Nanobody design against a Flavobacteriales ribosomal subunit interface protein

A helix rich in lysine is an awkward surface to bind. Lysines are flexible, with charged tips that favor water and hydrocarbon stems that can be buried. At this site on the ribosomal subunit interface protein from Flavobacteriales, they are mixed with asparagines and nonpolar residues beside a strand, so a binder must reconcile charge, hydrogen bonding and shape in a small area.

The target sequence, which may be one domain of the protein: MNYQIQSIHFSLNKKLKFLINKKINKLLSINERINSVSVYMKIEKKSTFNNKLIEIKLNAPNFKFFAKKQANSFEKSVDLVFRALRKQILKIK

The starting binder, a 119-residue nanobody (VHH): DVQLVESGGGLVQAGGSLRLSCAASGFRLRHHVLYWGRQAPGKGREWVSGILNVLNLTYYADSVKGRFTISRDNAKNTLYLQMNNLKPEDTALYYCARPGDGDGDRAYWGQGTQVTVSS

Backbone model:
Amino acid sequence: MNYQIQSIHFSLNKKLKFLINKKINKLLSINERINSVSVYMKIEKKSTFNNKLIEIKLNAPNFKFFAKKQANSFEKSVDLVFRALRKQILKIK
Amino acid sequence: DVQLVESGGGLVQAGGSLRLSCAASGFRLRHHVLYWGRQAPGKGREWVSGILNVLNLTYYADSVKGRFTISRDNAKNTLYLQMNNLKPEDTALYYCARPGDGDGDRAYWGQGTQVTVSS
């Protein structure tokens, strides 16, 4: 299992790290063949609203799952990405 | 069934080292947060060290920072605790645990392995 995480223009706090870890664990429990997780998080400098961006990529044999969302908080953006990825994973049984 | 089995405890002199193992079965260790706790005689349970499986981040109680190292081997489905420079106050029953996730998933603990540090 390969994990990568990057944060741009901010430092990840402990609460957000735990939230990300928990949400990704829920996705991994749906599809046991996922073997790679990439998390990219950024604050967009050109905006003061909805500027908390998160992208998550999950890889499995023969499948890739990807979502990119942004909102006024990283907590909300994580929730949106989680819901999008969960929907993609559930479509492939 | 979910099962956690600790081993590697024993009697050691102060300043010595021990390595604890926690063999997991019934679930894949790579999908869960795991931690070590301990309970000294007549005292409550104390959190010692934990690992975030996805972010691969480790956390330690202040009392053990710099002396203990948590690690895991996902292929062997085993969690480890390397304990160096042991002190008499480290004497306790050490157990590994899989915490619940707050969405109805229950917590699991092993039976523990005894560590006794003599002066």

All structures here are computed rather than measured, and each effect on binding is a judgment drawn from how a structure prediction model rates the interface. Numbering is sequential along each chain and follows no antibody scheme. A script chooses the mutations, which fall in the binder's three recognition loops, CDR1 to CDR3. Each mutant is made from and compared with the working design, the best one so far.

1. V to D at position 54 changes CDR2 of the starting design, which has no reliable placement on the target and so no assignable valine contacts. Predicted affinity is lower, and valine stays. The mutant cannot be placed reliably either, so no contact explains the cost of the added charge.

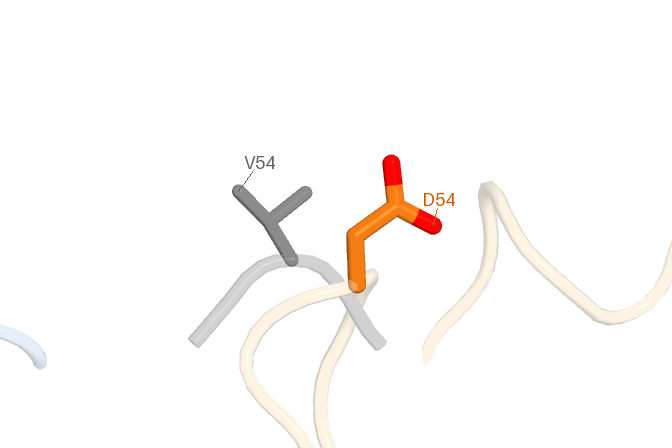
V to D at position 54, with the old binder laid onto the new pose and no target residue near enough to draw; close-ups show old side chains in gray, new ones in orange and target residues in blue. Throughout, dashed lines are the polar contacts of just the one model drawn; a bond that most other predictions lack is treated as absent in the text.

2. V to I at position 33 lengthens a CDR1 side chain whose contacts are likewise unknown. The result is a predicted gain, and this mutant becomes the working design. The binder now has a defined pose, with I33 against target F18, N21 and K22. The extra carbon probably helps it reach the phenyl ring and lysine stem on the helix.

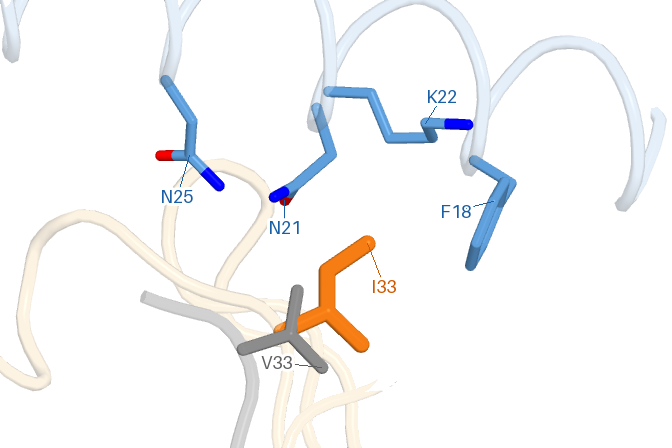
V to I at position 33, with target F18, N21, K22 and N25.

3. L to S at position 55 replaces a CDR2 leucine that touches target I5 and K17 and has a backbone hydrogen bond with target N21. A large predicted loss follows, so leucine is kept. The pose becomes uncertain, plausibly because a small polar side chain cannot cover the nonpolar surface between strand and helix.

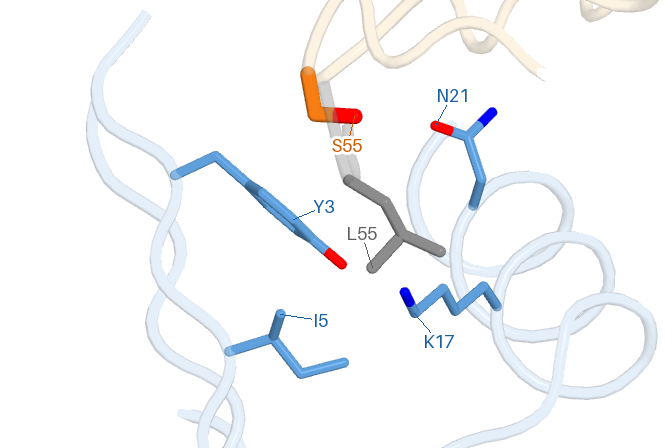
L to S at position 55, with target Y3, I5, K17 and N21.

4. L to Y at position 55 puts a phenol where leucine meets target I5 and K17. The predicted effect is strongly negative, and the mutation is dropped. No dependable pose emerges. The ring's bulk or the cost of burying its hydroxyl could be responsible, and this mutant alone cannot separate the two.

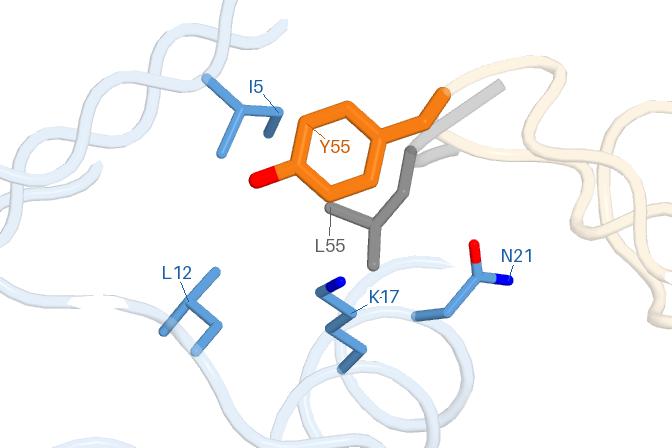
L to Y at position 55, laid onto the earlier pose, with target I5, L12, K17 and N21.

5. R to G at position 30 removes a CDR1 side chain from a residue that has a backbone hydrogen bond with target Y3. Predicted affinity is about the same, and arginine stays. Glycine keeps that bond, while binder H31 gains contact with target M1 and binder N53 a hydrogen bond to target Y3. The arginine side chain seems to offer little net benefit.

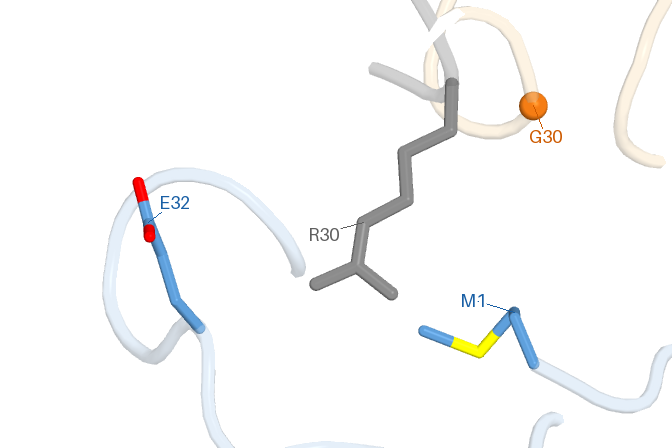
R to G at position 30, with target M1 and E32.

6. D to E at position 101 extends a CDR3 aspartate that rests against target K26, forms a salt bridge with it, and has a backbone hydrogen bond with target K22. The predicted effect is neutral, so aspartate remains. Glutamate lies against target K22 and makes neither polar interaction. The salt bridge may be worth little, as is common where water competes for both charges.

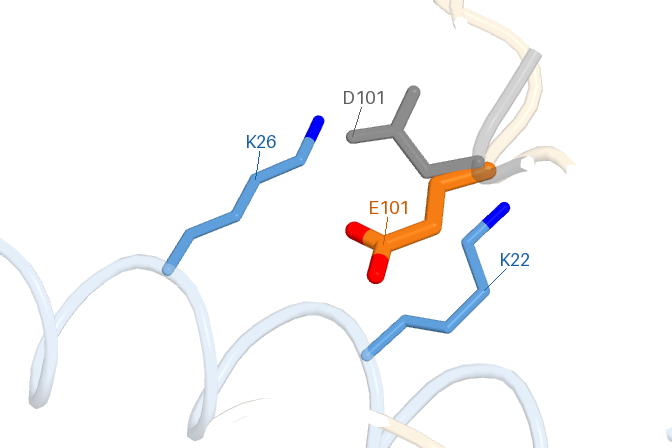
D to E at position 101, with target K22 and K26.

7. L to Y at position 52 enlarges a CDR2 residue seated among target K17, F18 and N21. This brings a predicted loss, and leucine is retained. The mutant's placement is unresolved, but a long, rigid phenol may fit poorly where leucine sits close against the helix.

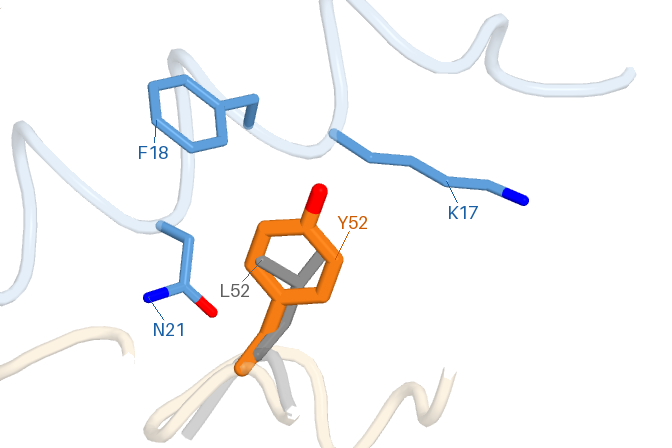
L to Y at position 52, laid onto the earlier pose, with target K17, F18 and N21.

8. L to I at position 55 moves the branch point of the side chain touching target I5 and K17. Predicted affinity is essentially unchanged, and the working design stands. The pose shifts, however: isoleucine meets target N21 and N25, and the backbone hydrogen bond moves from the former to the latter. Binder L52 leaves target K17 and gains target K22 and N25, while binder R30 forms a salt bridge with target E32. The new contacts appear to offset those lost.

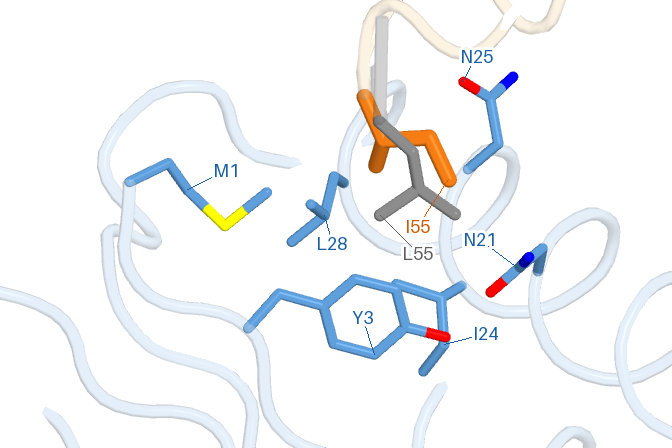
L to I at position 55, with the old binder laid onto the new pose near target Y3, N21, I24 and N25.

9. I to M at position 33 puts a flexible, unbranched chain where isoleucine touches target F18, N21 and K22. There is no clear predicted gain or loss, and isoleucine is kept. Methionine holds on to target N21 and K22 but not F18, which suggests some freedom of shape among nonpolar side chains longer than valine.

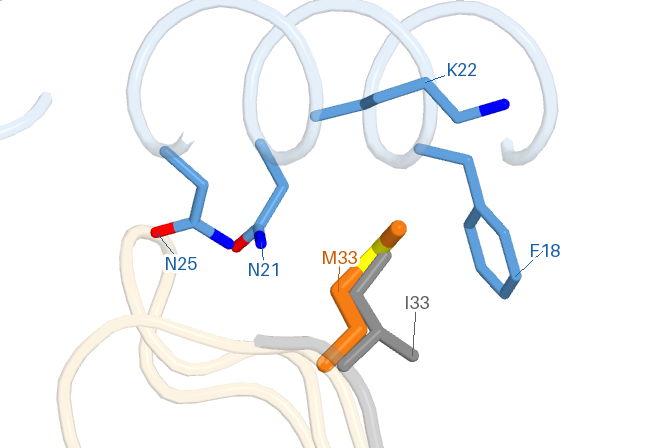
I to M at position 33, with target F18, N21, K22 and N25.

10. Y to D at position 59 exchanges a CDR2 ring lying against target K14 for a short acid. Predicted affinity is much lower, so tyrosine stays. The binder no longer has a well-defined position. Although an acid might be expected to suit a lysine, the ring's broad contact probably matters more than an opposite charge.

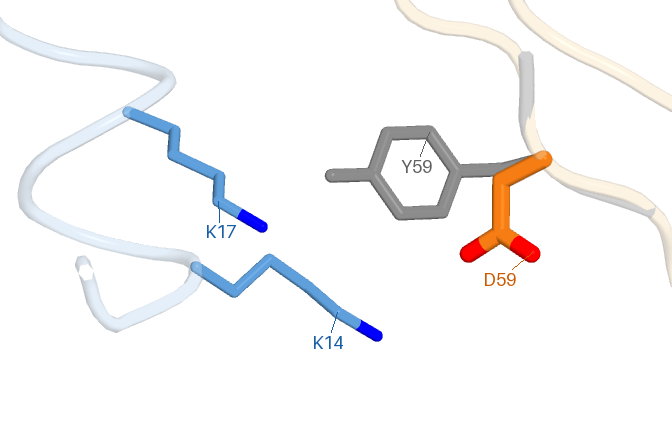
Y to D at position 59, laid onto the earlier pose, with target K14 and K17.

11. L to G at position 52 deletes the side chain that contacts target K17, F18 and N21. The predicted loss is large, and the mutant is set aside. Its pose is too uncertain to read. Glycine likely leaves a gap over the helix and may also loosen CDR2.

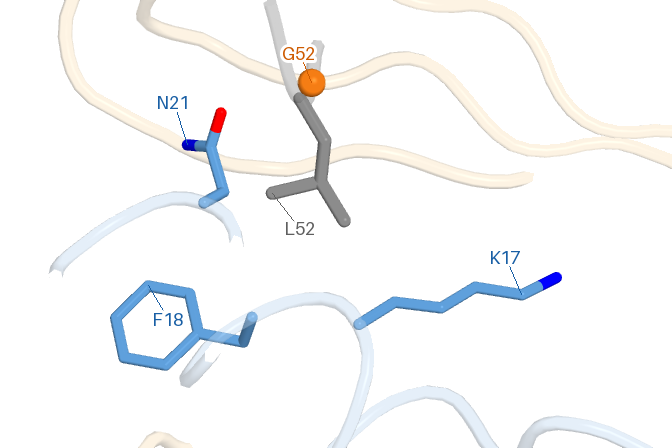
L to G at position 52, with target K17, F18 and N21.

12. L to Q at position 55 offers target I5 and K17 an amide of roughly the size of the leucine they contact. Predicted affinity is far lower, and leucine remains. The complex cannot be modelled with confidence. Taken with serine and tyrosine, glutamine suggests that polarity is a liability here across a range of sizes.

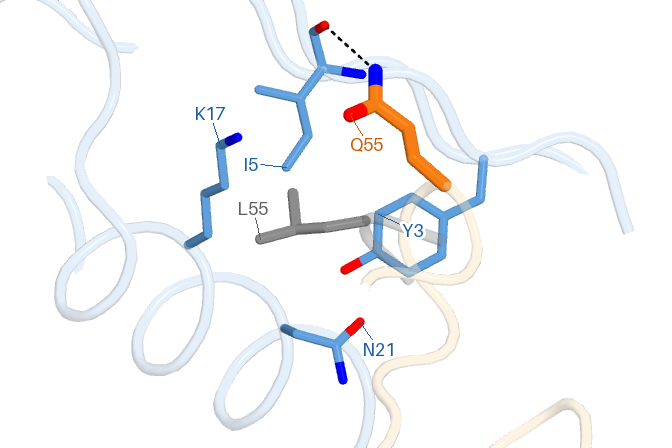
L to Q at position 55, with target Y3, I5, K17 and N21.

13. D to P at position 101 replaces the aspartate paired with target K26 by an uncharged residue that constrains the backbone. The predicted effect is about neutral, and the mutation is not carried forward. Proline has a backbone hydrogen bond with target K26 in a shifted pose, where binder R30 pairs with target E32 and binder L52 trades target K17 for N25. Again the salt bridge at position 101 looks dispensable, though the rearrangement may mask its loss.

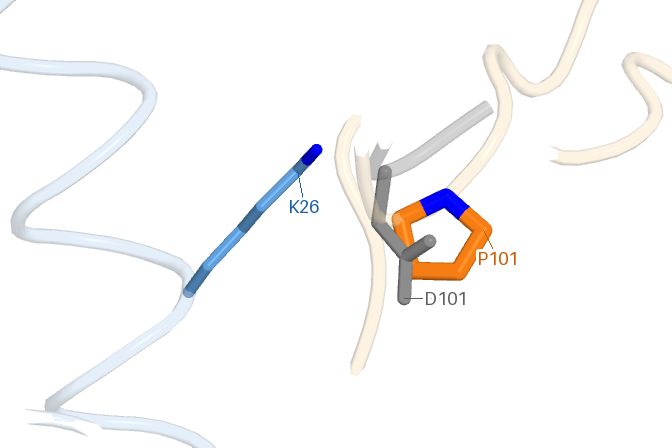
D to P at position 101, with the old binder laid onto the new pose beside target K26.

14. L to Q at position 52 introduces a polar group where leucine meets target K17, F18 and N21. The outcome is a large predicted loss, leaving the working design as it is. No trustworthy contacts can be assigned. An amide is costly to pull out of water, and a phenyl ring and lysine stem probably offer it little in return.

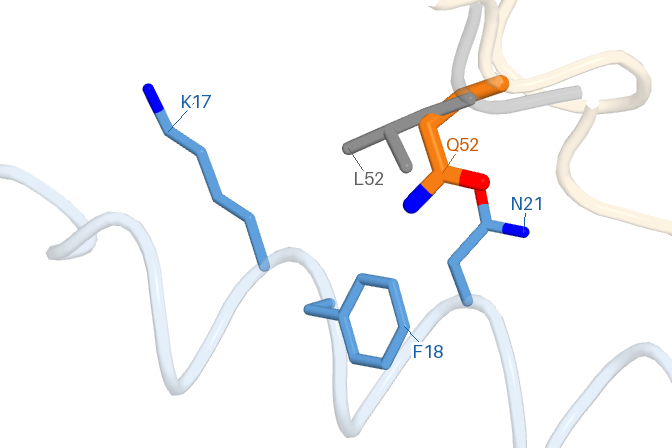
L to Q at position 52, laid onto the earlier pose, with target K17, F18 and N21.

15. L to F at position 55 substitutes a phenyl ring for the leucine that touches target I5 and K17. The predicted effect is strongly positive, and this mutant becomes the working design. Phenylalanine keeps those contacts and the backbone hydrogen bond with target N21, and also presses against target L12, I20 and N21. It appears to fill a nonpolar hollow that leucine only partly occupies. Tyrosine differs only by a hydroxyl, which now looks like the cause of its predicted loss.

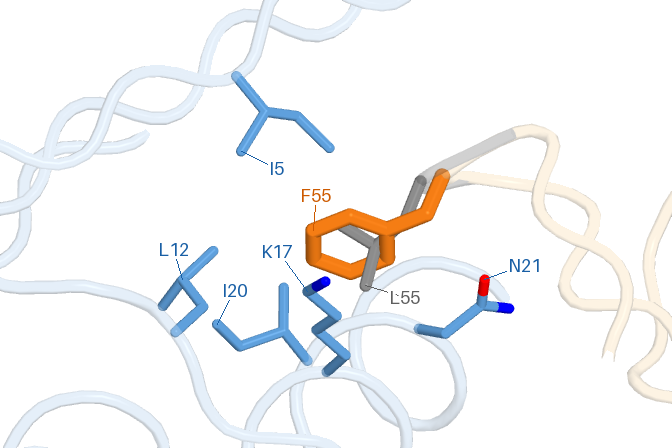
L to F at position 55, with target I5, L12, K17, I20 and N21.

16. Y to K at position 59 replaces a ring that now touches both target K14 and F18. Predicted affinity is lower, and tyrosine is retained. Lysine still reaches target K14, but brings a like charge close to it and loses target F18. Repulsion may contribute, although predicted losses with both an acid and a base point to the missing ring as a shared cause.

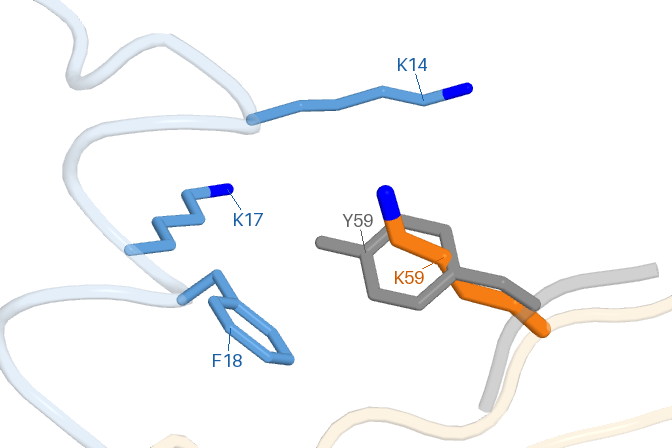
Y to K at position 59, with target K14, K17 and F18.

17. L to G at position 52 is repeated with binder F55 in place, again removing the leucine that meets target K17, F18 and N21. The predicted effect is strongly negative, so leucine stays. The pose is once more undefined, suggesting that the larger contact at position 55 cannot stand in for this one.

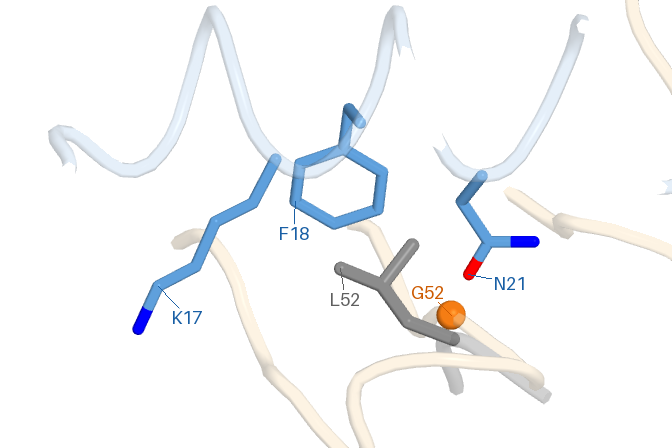
L to G at position 52, shown beside target K17, F18 and N21.

18. L to V at position 52 keeps the side chain facing target K17, F18 and N21 nonpolar but shortens it. A large predicted loss results, and the mutation is discarded. The model settles on no reliable arrangement. Valine branches closer to the backbone and may fall short of the helix, so shape seems to matter as well as nonpolar character.

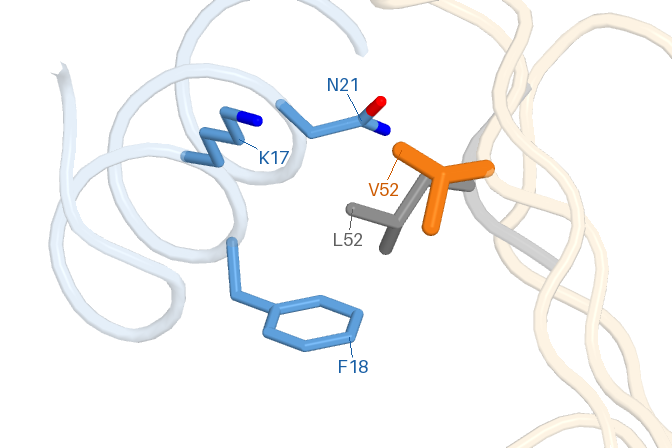
L to V at position 52, with target K17, F18 and N21.

19. R to S at position 30 replaces an arginine that, in the working design, only grazes target E32. Predicted affinity is higher, and the mutation is kept. Serine has a backbone hydrogen bond with target Y3. Binder H31 gains contact with target M1 and binder V54 with target I5, while binder N53 gains a hydrogen bond to target Y3 and loses a backbone one with target N21. A smaller residue may let both loops settle toward the strand. Glycine produced several of the same contacts without a predicted gain, though before binder F55 was present, so the contacts explain this only in part.

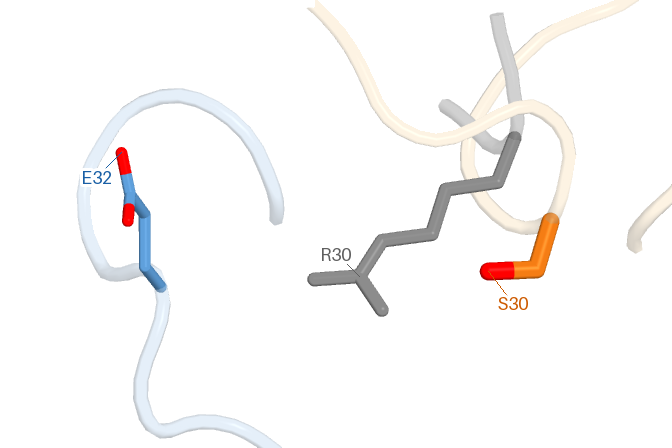
R to S at position 30, with target E32.

The best design overall is mutant 19, which carries V to I at position 33, L to F at position 55 and R to S at position 30. Its predicted affinity is much higher than that of the starting design, and its interface is modelled with confidence.

The final sequence: DVQLVESGGGLVQAGGSLRLSCAASGFRLSHHILYWGRQAPGKGREWVSGILNVFNLTYYADSVKGRFTISRDNAKNTLYLQMNNLKPEDTALYYCARPGDGDGDRAYWGQGTQVTVSS

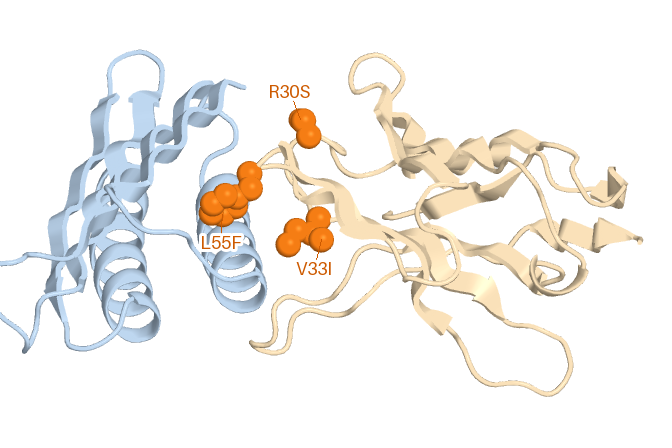
The whole final complex, with the target in pale blue, the binder in pale orange and side chains that differ from the start as orange spheres.

The predictions favor a binder that meets this charged helix with well-fitted nonpolar side chains, chiefly from CDR2. Position 55 does best with phenylalanine, which reaches target I5, L12 and I20. Position 52 favors leucine, against target K17, F18 and N21, over every replacement tried. Position 33 accepts isoleucine or methionine in preference to valine, and position 59 favors tyrosine across target K14 and F18.

Polar contacts surround this core. Serine is preferred to arginine at position 30, near target Y3. Binder N53 hydrogen bonds to target Y3, N21 and N25, and binder D103 forms salt bridges with target K23 and K26, though neither position is tested by mutation. The salt bridge from binder D101 can be given up at little predicted cost.

The predictions argue against polar groups at position 55, even a hydroxyl on the favored ring, and against shorter, bulkier or polar replacements at position 52. They also disfavor either charge at position 59 and, in the starting design, aspartate at position 54. Despite the target's many lysines, neither mutation that trades an uncharged side chain for an acid raises predicted affinity.